# Side-chain replacements in a minibinder against a lipocalin-like protein

The target is a lipocalin-like domain-containing protein from Cytophagales.

Target sequence: MKKLNTFFAGLMLLLLSLQVNAQTKKGVDYFEGKWKIAIPGTPLGDLKRLIILEKKDNGLSGVVKDDATGKEIAKISKVEVKDNEITIYYNANDVDAVLLLTRKDDEHVAGNLLEAYTVEGIRVKE

Starting minibinder: QEREEEEEKEAFFAFMEKEAEEMRKRNPKGAEILEEFIERARTEPMSLEEMKKEFRFVFLAIEPDD

Modelled complex:
Amino acid sequence: MKKLNTFFAGLMLLLLSLQVNAQTKKGVDYFEGKWKIAIPGTPLGDLKRLIILEKKDNGLSGVVKDDATGKEIAKISKVEVKDNEITIYYNANDVDAVLLLTRKDDEHVAGNLLEAYTVEGIRVKE
Amino acid sequence: QEREEEEEKEAFFAFMEKEAEEMRKRNPKGAEILEEFIERARTEPMSLEEMKKEFRFVFLAIEPDD
């Protein structure tokens, strides 16, 4: 009985440690990858984008695509990276865009485009 | 003050129509999108501030021509 209880307590602590380590990705390591971004209620209706972020020089770079057609809308000009937040800058049709994404959980982000349009995003699993 | 906003709106409509005309030279599908927005802005209640913000977004969101 006592030895069995100690074993289960030890296993529980080990499992908790694994959960904590699995939630330690941040910044570049967290945001790298592909994200489907939903932008509801725009003047063009509900839009969806595919954001592809790749590691570059201790930061991120990438492209913005239309999710429905796969067509490239713009190359990303700059990404400012924080532990749980990125700010993506791009230019399309001579309009400078600012897309803010904040970590919600391992698979979800939320934020805004142009400080005006609410966005939500889901990580694309490969 | 309302008269001044309506005069500014007409100037902004002229600006938007010119931008759509220039877009037509390089991206006819994009110009159609701009023209549809302009028509909507003329027929629906929209403040000048809303019109400027939404036009900027429409311009941003247009896909490049193939």
């Amino acid at each position: 009985m006592k030895k069995l209880n100690t074993f289960f307590a030890g296993l529980m602590l080990l499992l908790l440690s694994l959960q904590v380590n699995a939630q330690t990705k941040k910044g570049v390591d967290y945001f790298e990858g592909k994200w489907k971004i939903a932008i509801p209620g725009t003047p063009l209706g509900d839009l969806k984008r595919l954001i592809i972020l790749e590691k570059k020089d201790n930061g991120l770079s990438g492209v913005v695509k239309d999710d429905a057609t796969g067509k490239e809308i713009a190359k990303i000009s700059k990404v400012e990276v924080k532990d749980n937040e990125i700010t993506i800058y791009y230019n399309a049709n001579d309009v400078d865009a600012v897309l803010l994404l904040t970590r919600k959980d391992d698979e979800h982000v939320a934020g805004n485009l142009l400080e005006a349009y609410t966005v939500e995003g889901i990580r694309v699993k490969e | 003050q309302e008269r001044e906003e309506e005069e500014e709106k007409e100037a902004f409509f002229a600006f938007m129509e010119k931008e759509a005309e220039e877009m037509r030279k390089r991206n006819p599908k994009g110009a159609e999108i701009l023209e549809e927005f302009i028509e909507r802005a003329r027929t629906e209640p929209m403040s000048l501030e809303e019109m400027k913000k939404e036009f900027r977004f429409v311009f941003l969101a247009i896909e490049p021509d193939d």

All structures and effects on binding described here are computed predictions, not laboratory measurements.

## 1. E50R

The first variant reverses the charge of E50, a residue in the binder's third helix with no stable target contact. The replacement is predicted to be strongly deleterious. The binder can no longer be placed reliably on the target, a result that direct contacts do not explain. The starting design remains the incumbent, the best design so far.

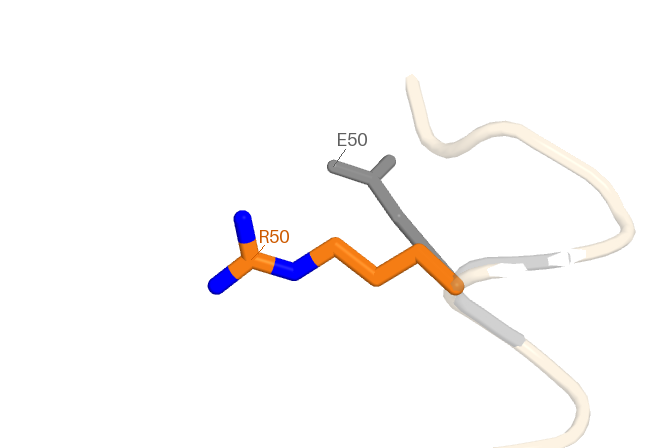
E50R laid onto the incumbent's pose, with the old side chain gray and the new one orange; target residues, blue in close-ups, are too distant to appear. The close-ups each come from a single predicted structure, whose polar contacts are dashed; the description keeps to bonds found in a majority of the models.

## 2. F57L + F59M

In helix 3, binder F57 lies against target T42, P43, L47, L113 and Y117, while binder F59 touches target N93 and V95 and hydrogen-bonds to N93 through its backbone. Replacing them with leucine and methionine is predicted to be neutral, and the incumbent stays.

M59 preserves the contacts of F59. L57 gives up target L47 and L113, and binder R40 loses its hydrogen bond to the target's P43 backbone. Binder A61, however, gains packing against target L44 and L47, which may offset these losses.

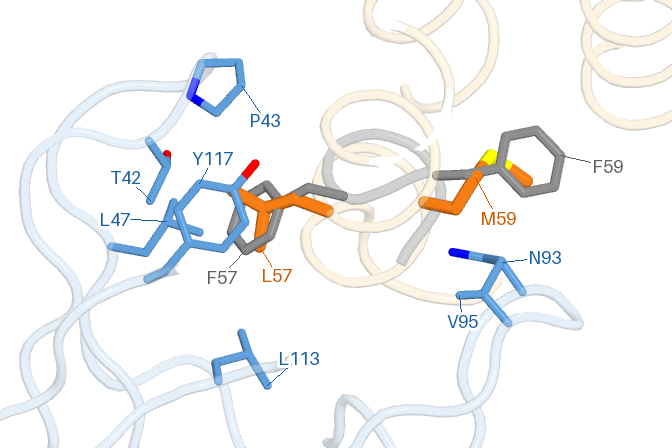
F57L + F59M with target T42, P43, L47, N93, V95, L113 and Y117.

## 3. E63D

Binder E63, in the loop after helix 3, rests against target K71 and the similarly charged target D66. Shortening it to aspartate is predicted to be harmful. D63 only grazes K71, so the likely cost is lost packing while the negative charge remains. The variant is dropped.

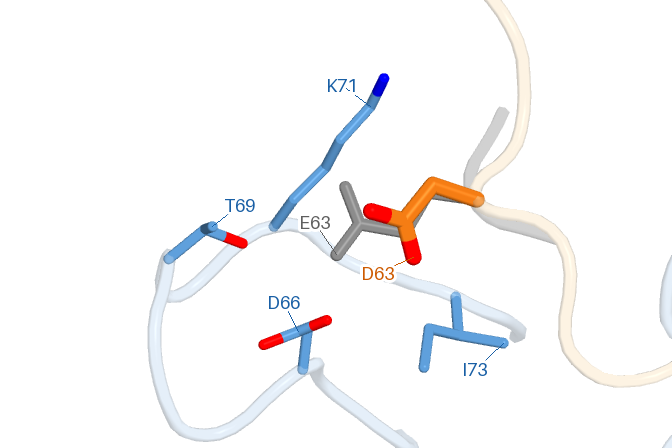
E63D with target D66, T69, K71 and I73.

## 4. A61G

This variant removes the methyl group of binder A61, whose backbone hydrogen-bonds to target R49 from the end of helix 3. The change is predicted to be severely harmful, and no dependable binding arrangement emerges. Glycine favors helices less than alanine does and may loosen this segment more than the starting interface can tolerate. The incumbent keeps alanine.

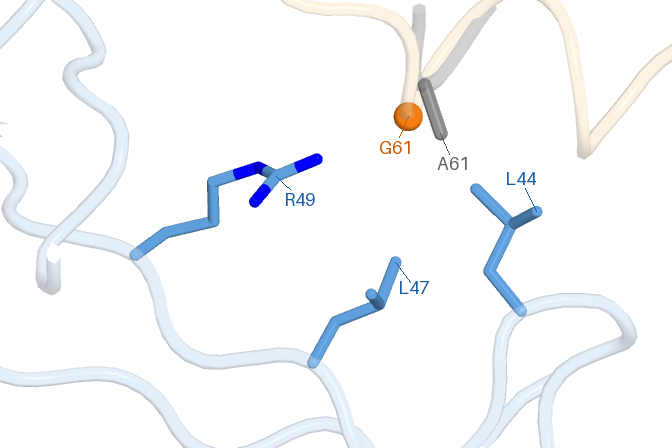
A61G with target L44, L47 and R49.

## 5. I33L

Binder I33 reaches from helix 2 to target L44. Exchanging it for its isomer leucine is predicted to be harmless. L33 still meets L44, suggesting that either branching pattern suits this contact, although binder E63 loses its packing against target K71. The replacement is not carried forward.

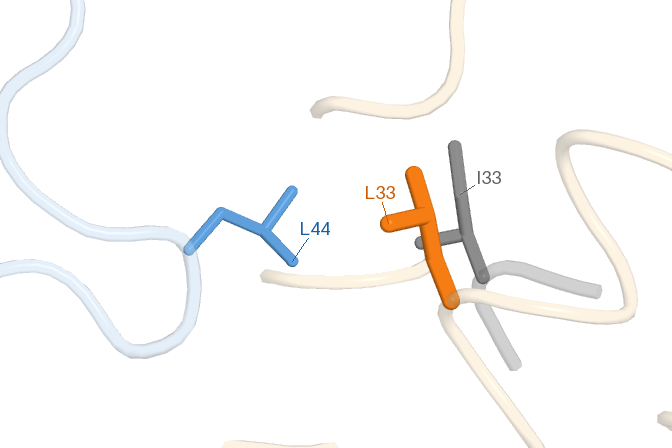
I33L beside target L44.

## 6. F57L + D66S

Leucine replaces binder F57 on the largely nonpolar target patch around P43 and Y117. Serine replaces the binder's own D66, its last residue, which forms a salt bridge with target K71. Together they are predicted to be strongly deleterious, and the pair is discarded.

The variant has no reliable placement. Since F57L was tolerated alongside F59M, loss of the salt bridge is a plausible contributor, but neither replacement is isolated here.

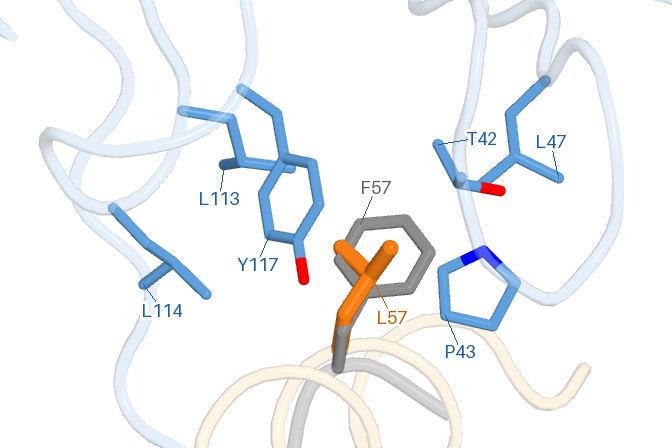
F57L with target T42, P43, L47, L113, L114 and Y117.

## 7. E54A

Binder E54, in helix 3, leans against target P43. Trimming it to alanine is predicted to be very harmful, leaving the binder's position on the target uncertain. Alanine suits a helix, so the cause more probably lies in losing the glutamate's reach toward P43 or its charge. E54 is retained.

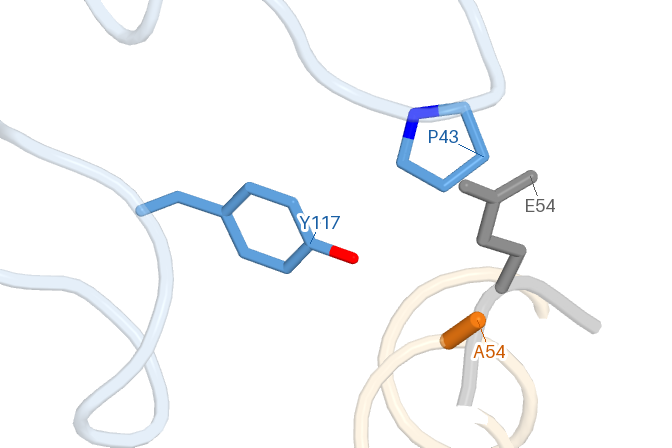
E54A with target P43 and Y117.

## 8. Q1S + R56K

Binder Q1, at the amino terminus, has no lasting target contact, whereas R56 in helix 3 touches target V95 and hydrogen-bonds to the backbone of target D96. Serine and lysine at these positions are predicted to be beneficial, and the variant becomes the incumbent.

S1 also makes no stable contact. K56 keeps the positive charge and the packing against V95 but lacks the hydrogen bond. These contacts do not explain the gain, which cannot be assigned to either replacement alone.

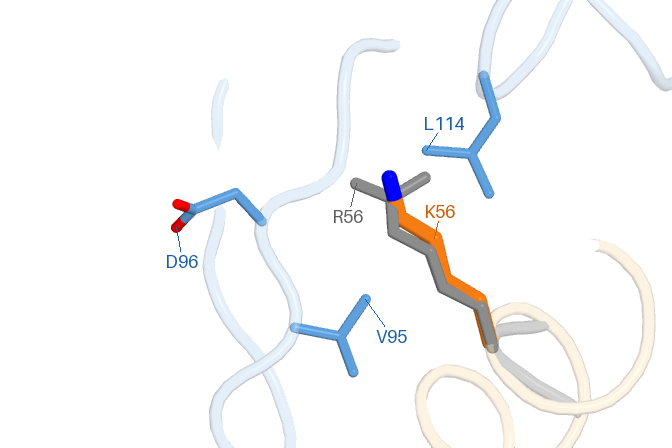
R56K with target V95, D96 and L114.

## 9. E63Y

In the new incumbent, binder loop residue E63 still lies against the acidic target D66. A tyrosine here is predicted to be deleterious and is not adopted.

Y63 removes the pairing of like charges, hydrogen-bonds to target D66 and packs against both D66 and K71. Added contacts thus do not guarantee a better prediction; perhaps the large, rigid ring fits this site poorly.

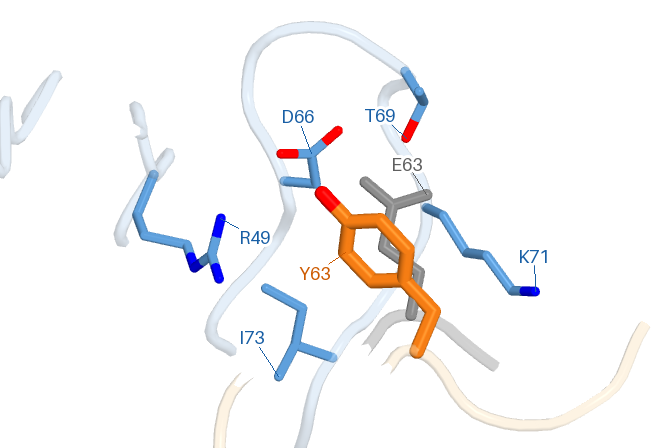
E63Y with target R49, D66, T69, K71 and I73.

## 10. E19K + F57I

This variant reverses the charge of binder E19, in helix 1 and without a stable target contact, and puts isoleucine where binder F57 meets target T42, P43, L47, L113 and Y117. The combination is predicted to be severely deleterious, so the incumbent stands.

No trustworthy complex is obtained. The β-branched isoleucine may suit the helix and the patch less well than phenylalanine, but the charge reversal could also be responsible.

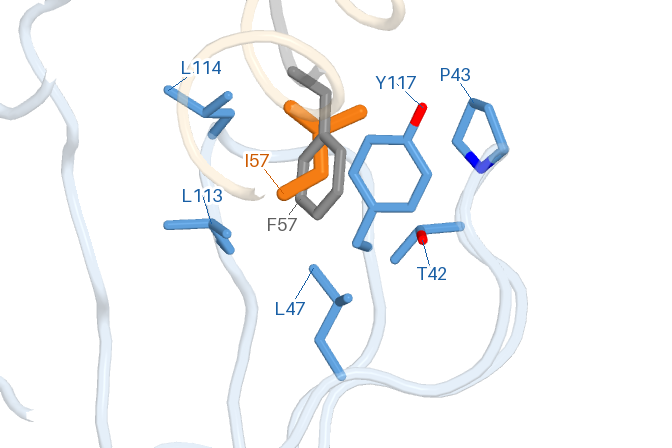
F57I with target T42, P43, L47, L113, L114 and Y117.

## 11. K53W

Binder K53, in helix 3, lightly brushes target A116 and Y117. Tryptophan in its place is predicted to be strongly harmful. Despite its size, W53 makes only glancing contact with Y117, and binder L60 loses its packing against target L113. The bulky ring may shift the helix without finding a surface of its own to cover. Lysine stays.

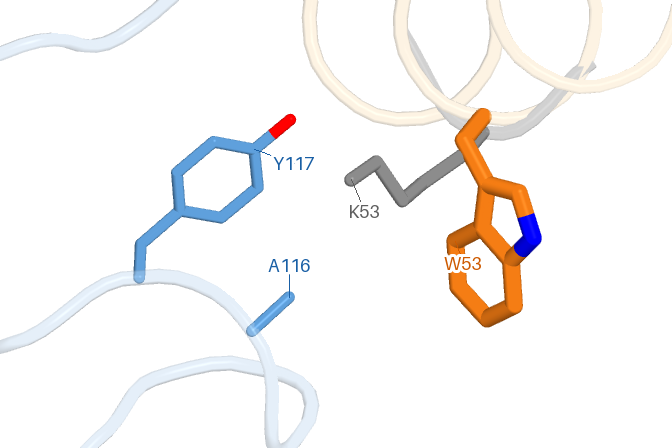
K53W with target A116 and Y117.

## 12. E50R

The charge reversal at binder E50 is now made on the incumbent carrying Q1S + R56K, where this helix 3 residue still has no regular partner on the target. It is predicted to be highly deleterious and is rejected. The binder again lacks a reliable placement. An indirect electrostatic effect in this sequence is conceivable, but no target contact demonstrates one.

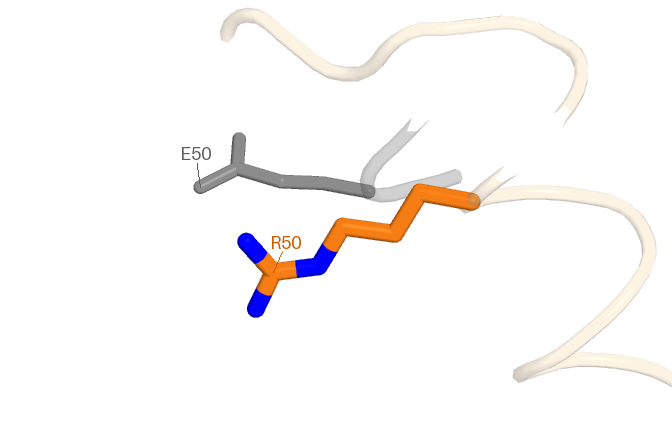
E50R, with no target residue near enough to be drawn.

## 13. E63L

Leucine replaces binder E63, the loop glutamate lying against the like charge of target D66. This replacement is predicted to be helpful and joins Q1S + R56K in the incumbent.

L63 keeps the packing against target D66 and adds target I73. A medium-sized aliphatic side chain probably relieves the repulsion while supplying a nonpolar partner for I73. This reading also fits the earlier variants: aspartate keeps the charge and loses reach, while tyrosine removes the charge but does not pack against I73.

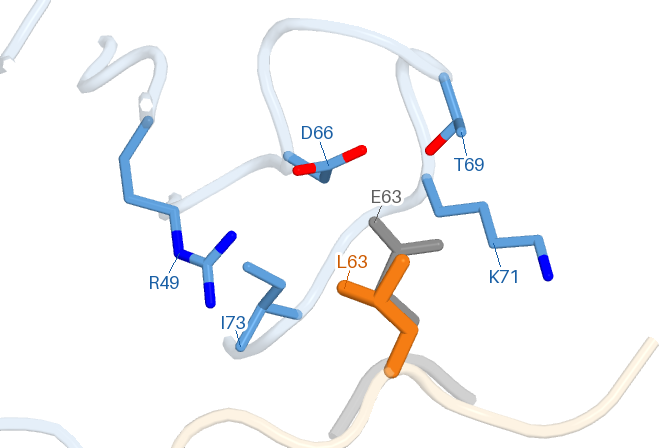
E63L with target R49, D66, T69, K71 and I73.

## 14. F57M + A61G

Both replacements lie in helix 3, where binder F57 covers target T42, P43, L47, L113 and Y117, and the backbone of binder A61 bonds to target R49. The pair is predicted to be neutral and is not carried forward.

M57 covers the same patch except for L47, and G61 keeps the backbone bond. Binder L60 gains target Y90, while binder I33 loses target L44. Because glycine was so costly in the starting design, its effect appears to depend on context. The accumulated replacements, or M57 itself, may make the interface more tolerant.

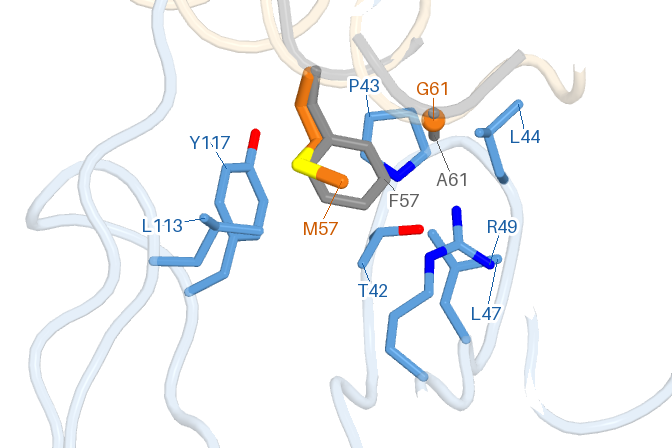
F57M + A61G with target T42, P43, L44, L47, R49, L113 and Y117.

## 15. F57M

Here methionine replaces binder F57, on the same target patch, while A61 is left in place. On its own, the change is predicted to be harmless. M57 again loses target L47 but holds T42, P43, L113 and Y117, suggesting that a long, flexible nonpolar chain can do most of the ring's work. Comparison with the preceding variant also implies that A61G matters little alongside M57. The incumbent is unchanged.

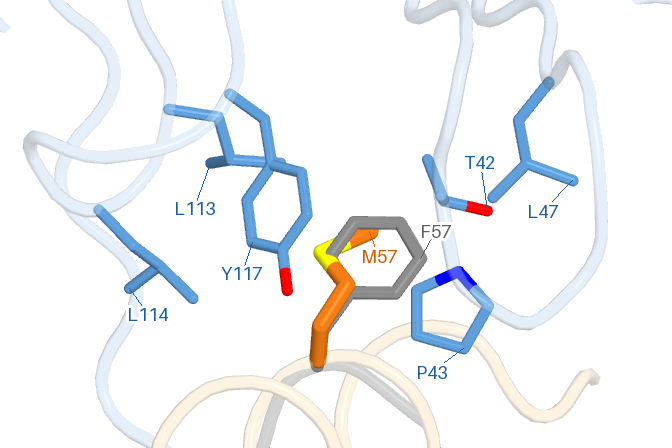
F57M with target T42, P43, L47, L113, L114 and Y117.

## 16. F59T

Binder F59, in helix 3, rests against target N93 and V95 and makes a backbone hydrogen bond to N93. The smaller, more polar threonine is predicted to be beneficial, and this variant takes over as the incumbent.

T59 retains the backbone bond and the V95 contact but no longer packs against N93, which now meets binder M23 from helix 1. Binder L60 gains target Y90, and binder I33 parts from target L44. Removing the ring may let the binder settle more closely against the target around Y90 and N93.

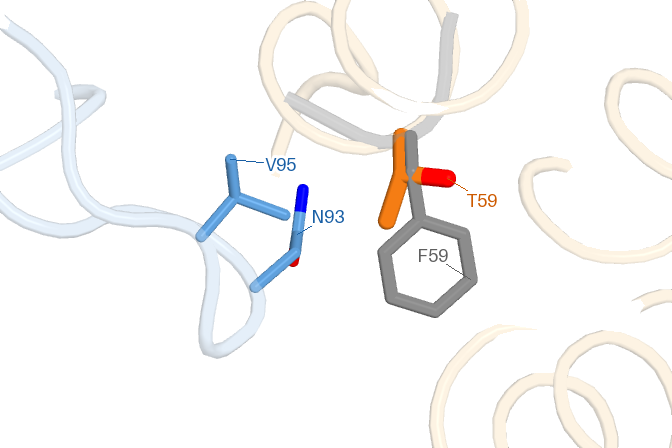
F59T with target N93 and V95.

## 17. F57M

With T59 present, binder F57 touches target L114 as well as T42, P43, L47, L113 and Y117. Methionine in this setting is predicted to be neutral. It gives up L47 and L114, while binder I33 regains target L44. The remaining nonpolar contacts appear sufficient, but the variant offers no advantage and phenylalanine stays.

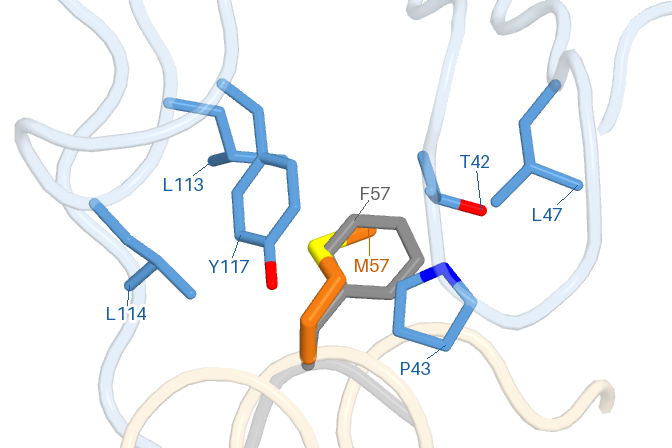
F57M among target T42, P43, L47, L113, L114 and Y117.

## 18. K53R + L63F

Binder K53 in helix 3 now packs against target A116, and binder L63 in the following loop against target D66 and I73. Enlarging them to arginine and phenylalanine is predicted to be very harmful, and neither replacement is kept.

R53 holds A116 and adds both packing and a backbone hydrogen bond with target Y117, while F63 keeps the partners of leucine. The contacts therefore do not account for the decline. Excess bulk would be consistent with K53W and E63Y, but this variant cannot show which position is responsible.

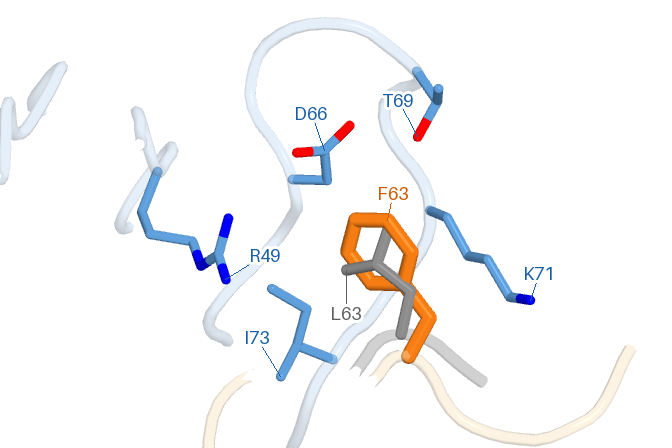
L63F with target R49, D66, T69, K71 and I73.

## 19. E50R

Arginine replaces binder E50, still without a stable target contact in helix 3, on an incumbent that now includes E63L and F59T. This time the replacement is predicted to be harmless, though it is not adopted. R50 makes no lasting contact either. The contrast with the earlier E50R variants suggests that the revised interface withstands an indirect disturbance that its predecessors could not.

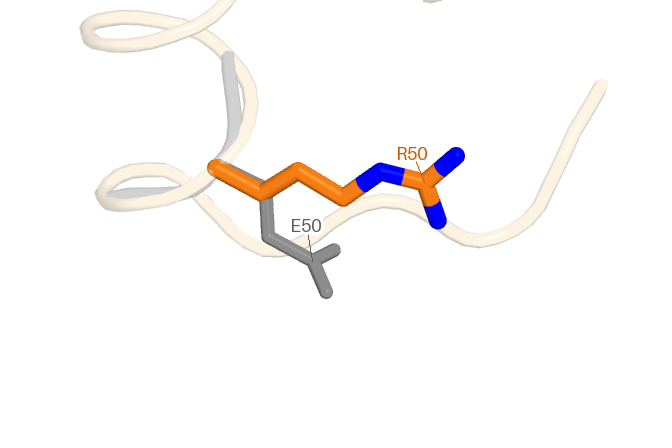
E50R, with all target residues too far away to be shown.

## The best design and what the target favors

The best design overall carries Q1S + R56K + F59T + E63L. Relative to the start, these replacements together are predicted to be strongly beneficial, and the interface is modelled with confidence.

Final sequence: SEREEEEEKEAFFAFMEKEAEEMRKRNPKGAEILEEFIERARTEPMSLEEMKKEFKFVTLAILPDD

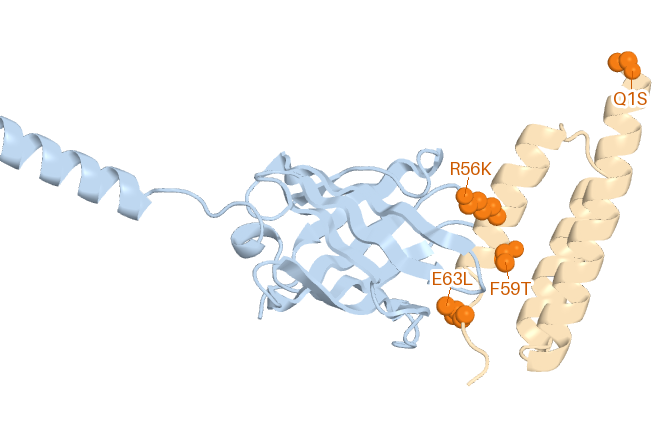
The whole final complex, with the target pale blue, the binder pale orange and the side chains that differ from the start as orange spheres.

The predictions favor an interface carried by the binder's third helix and the loop after it, with a nonpolar center. Binder F57 covers target T42, P43, L47, L113, L114 and Y117, and binder V58 meets target P43 and L44. Binder L60 lies against target Y90, A92, V95, A97, L113 and L114. Position 57 accepts phenylalanine or methionine, whereas the case for V58 and L60 rests on contacts alone, since neither is varied. Around this center, the binder's backbone forms hydrogen bonds from T59 and I62 to target N93, from A61 to target R49, and from P64 to target K71.

At the edges, the predictions favor side chains of moderate size. Threonine at binder position 59 is preferred to phenylalanine and is accompanied by contact between binder M23 and target N93. Leucine at binder position 63, beside target D66 and I73, is preferred to either acidic residue or tyrosine. The favored design also keeps E54 against target P43 and K53 against target A116. Its K56 lies against target V95 and L114, although the benefit of that lysine is seen only together with Q1S.

The predictions argue against alanine at binder position 54, tryptophan at 53, and aspartate or tyrosine at 63. They also disfavor F57L + D66S, E19K + F57I and K53R + L63F as pairs. Glycine at 61 and arginine at 50 are tolerated only in later designs and bring no predicted gain, so alanine and glutamate remain the safer choices there.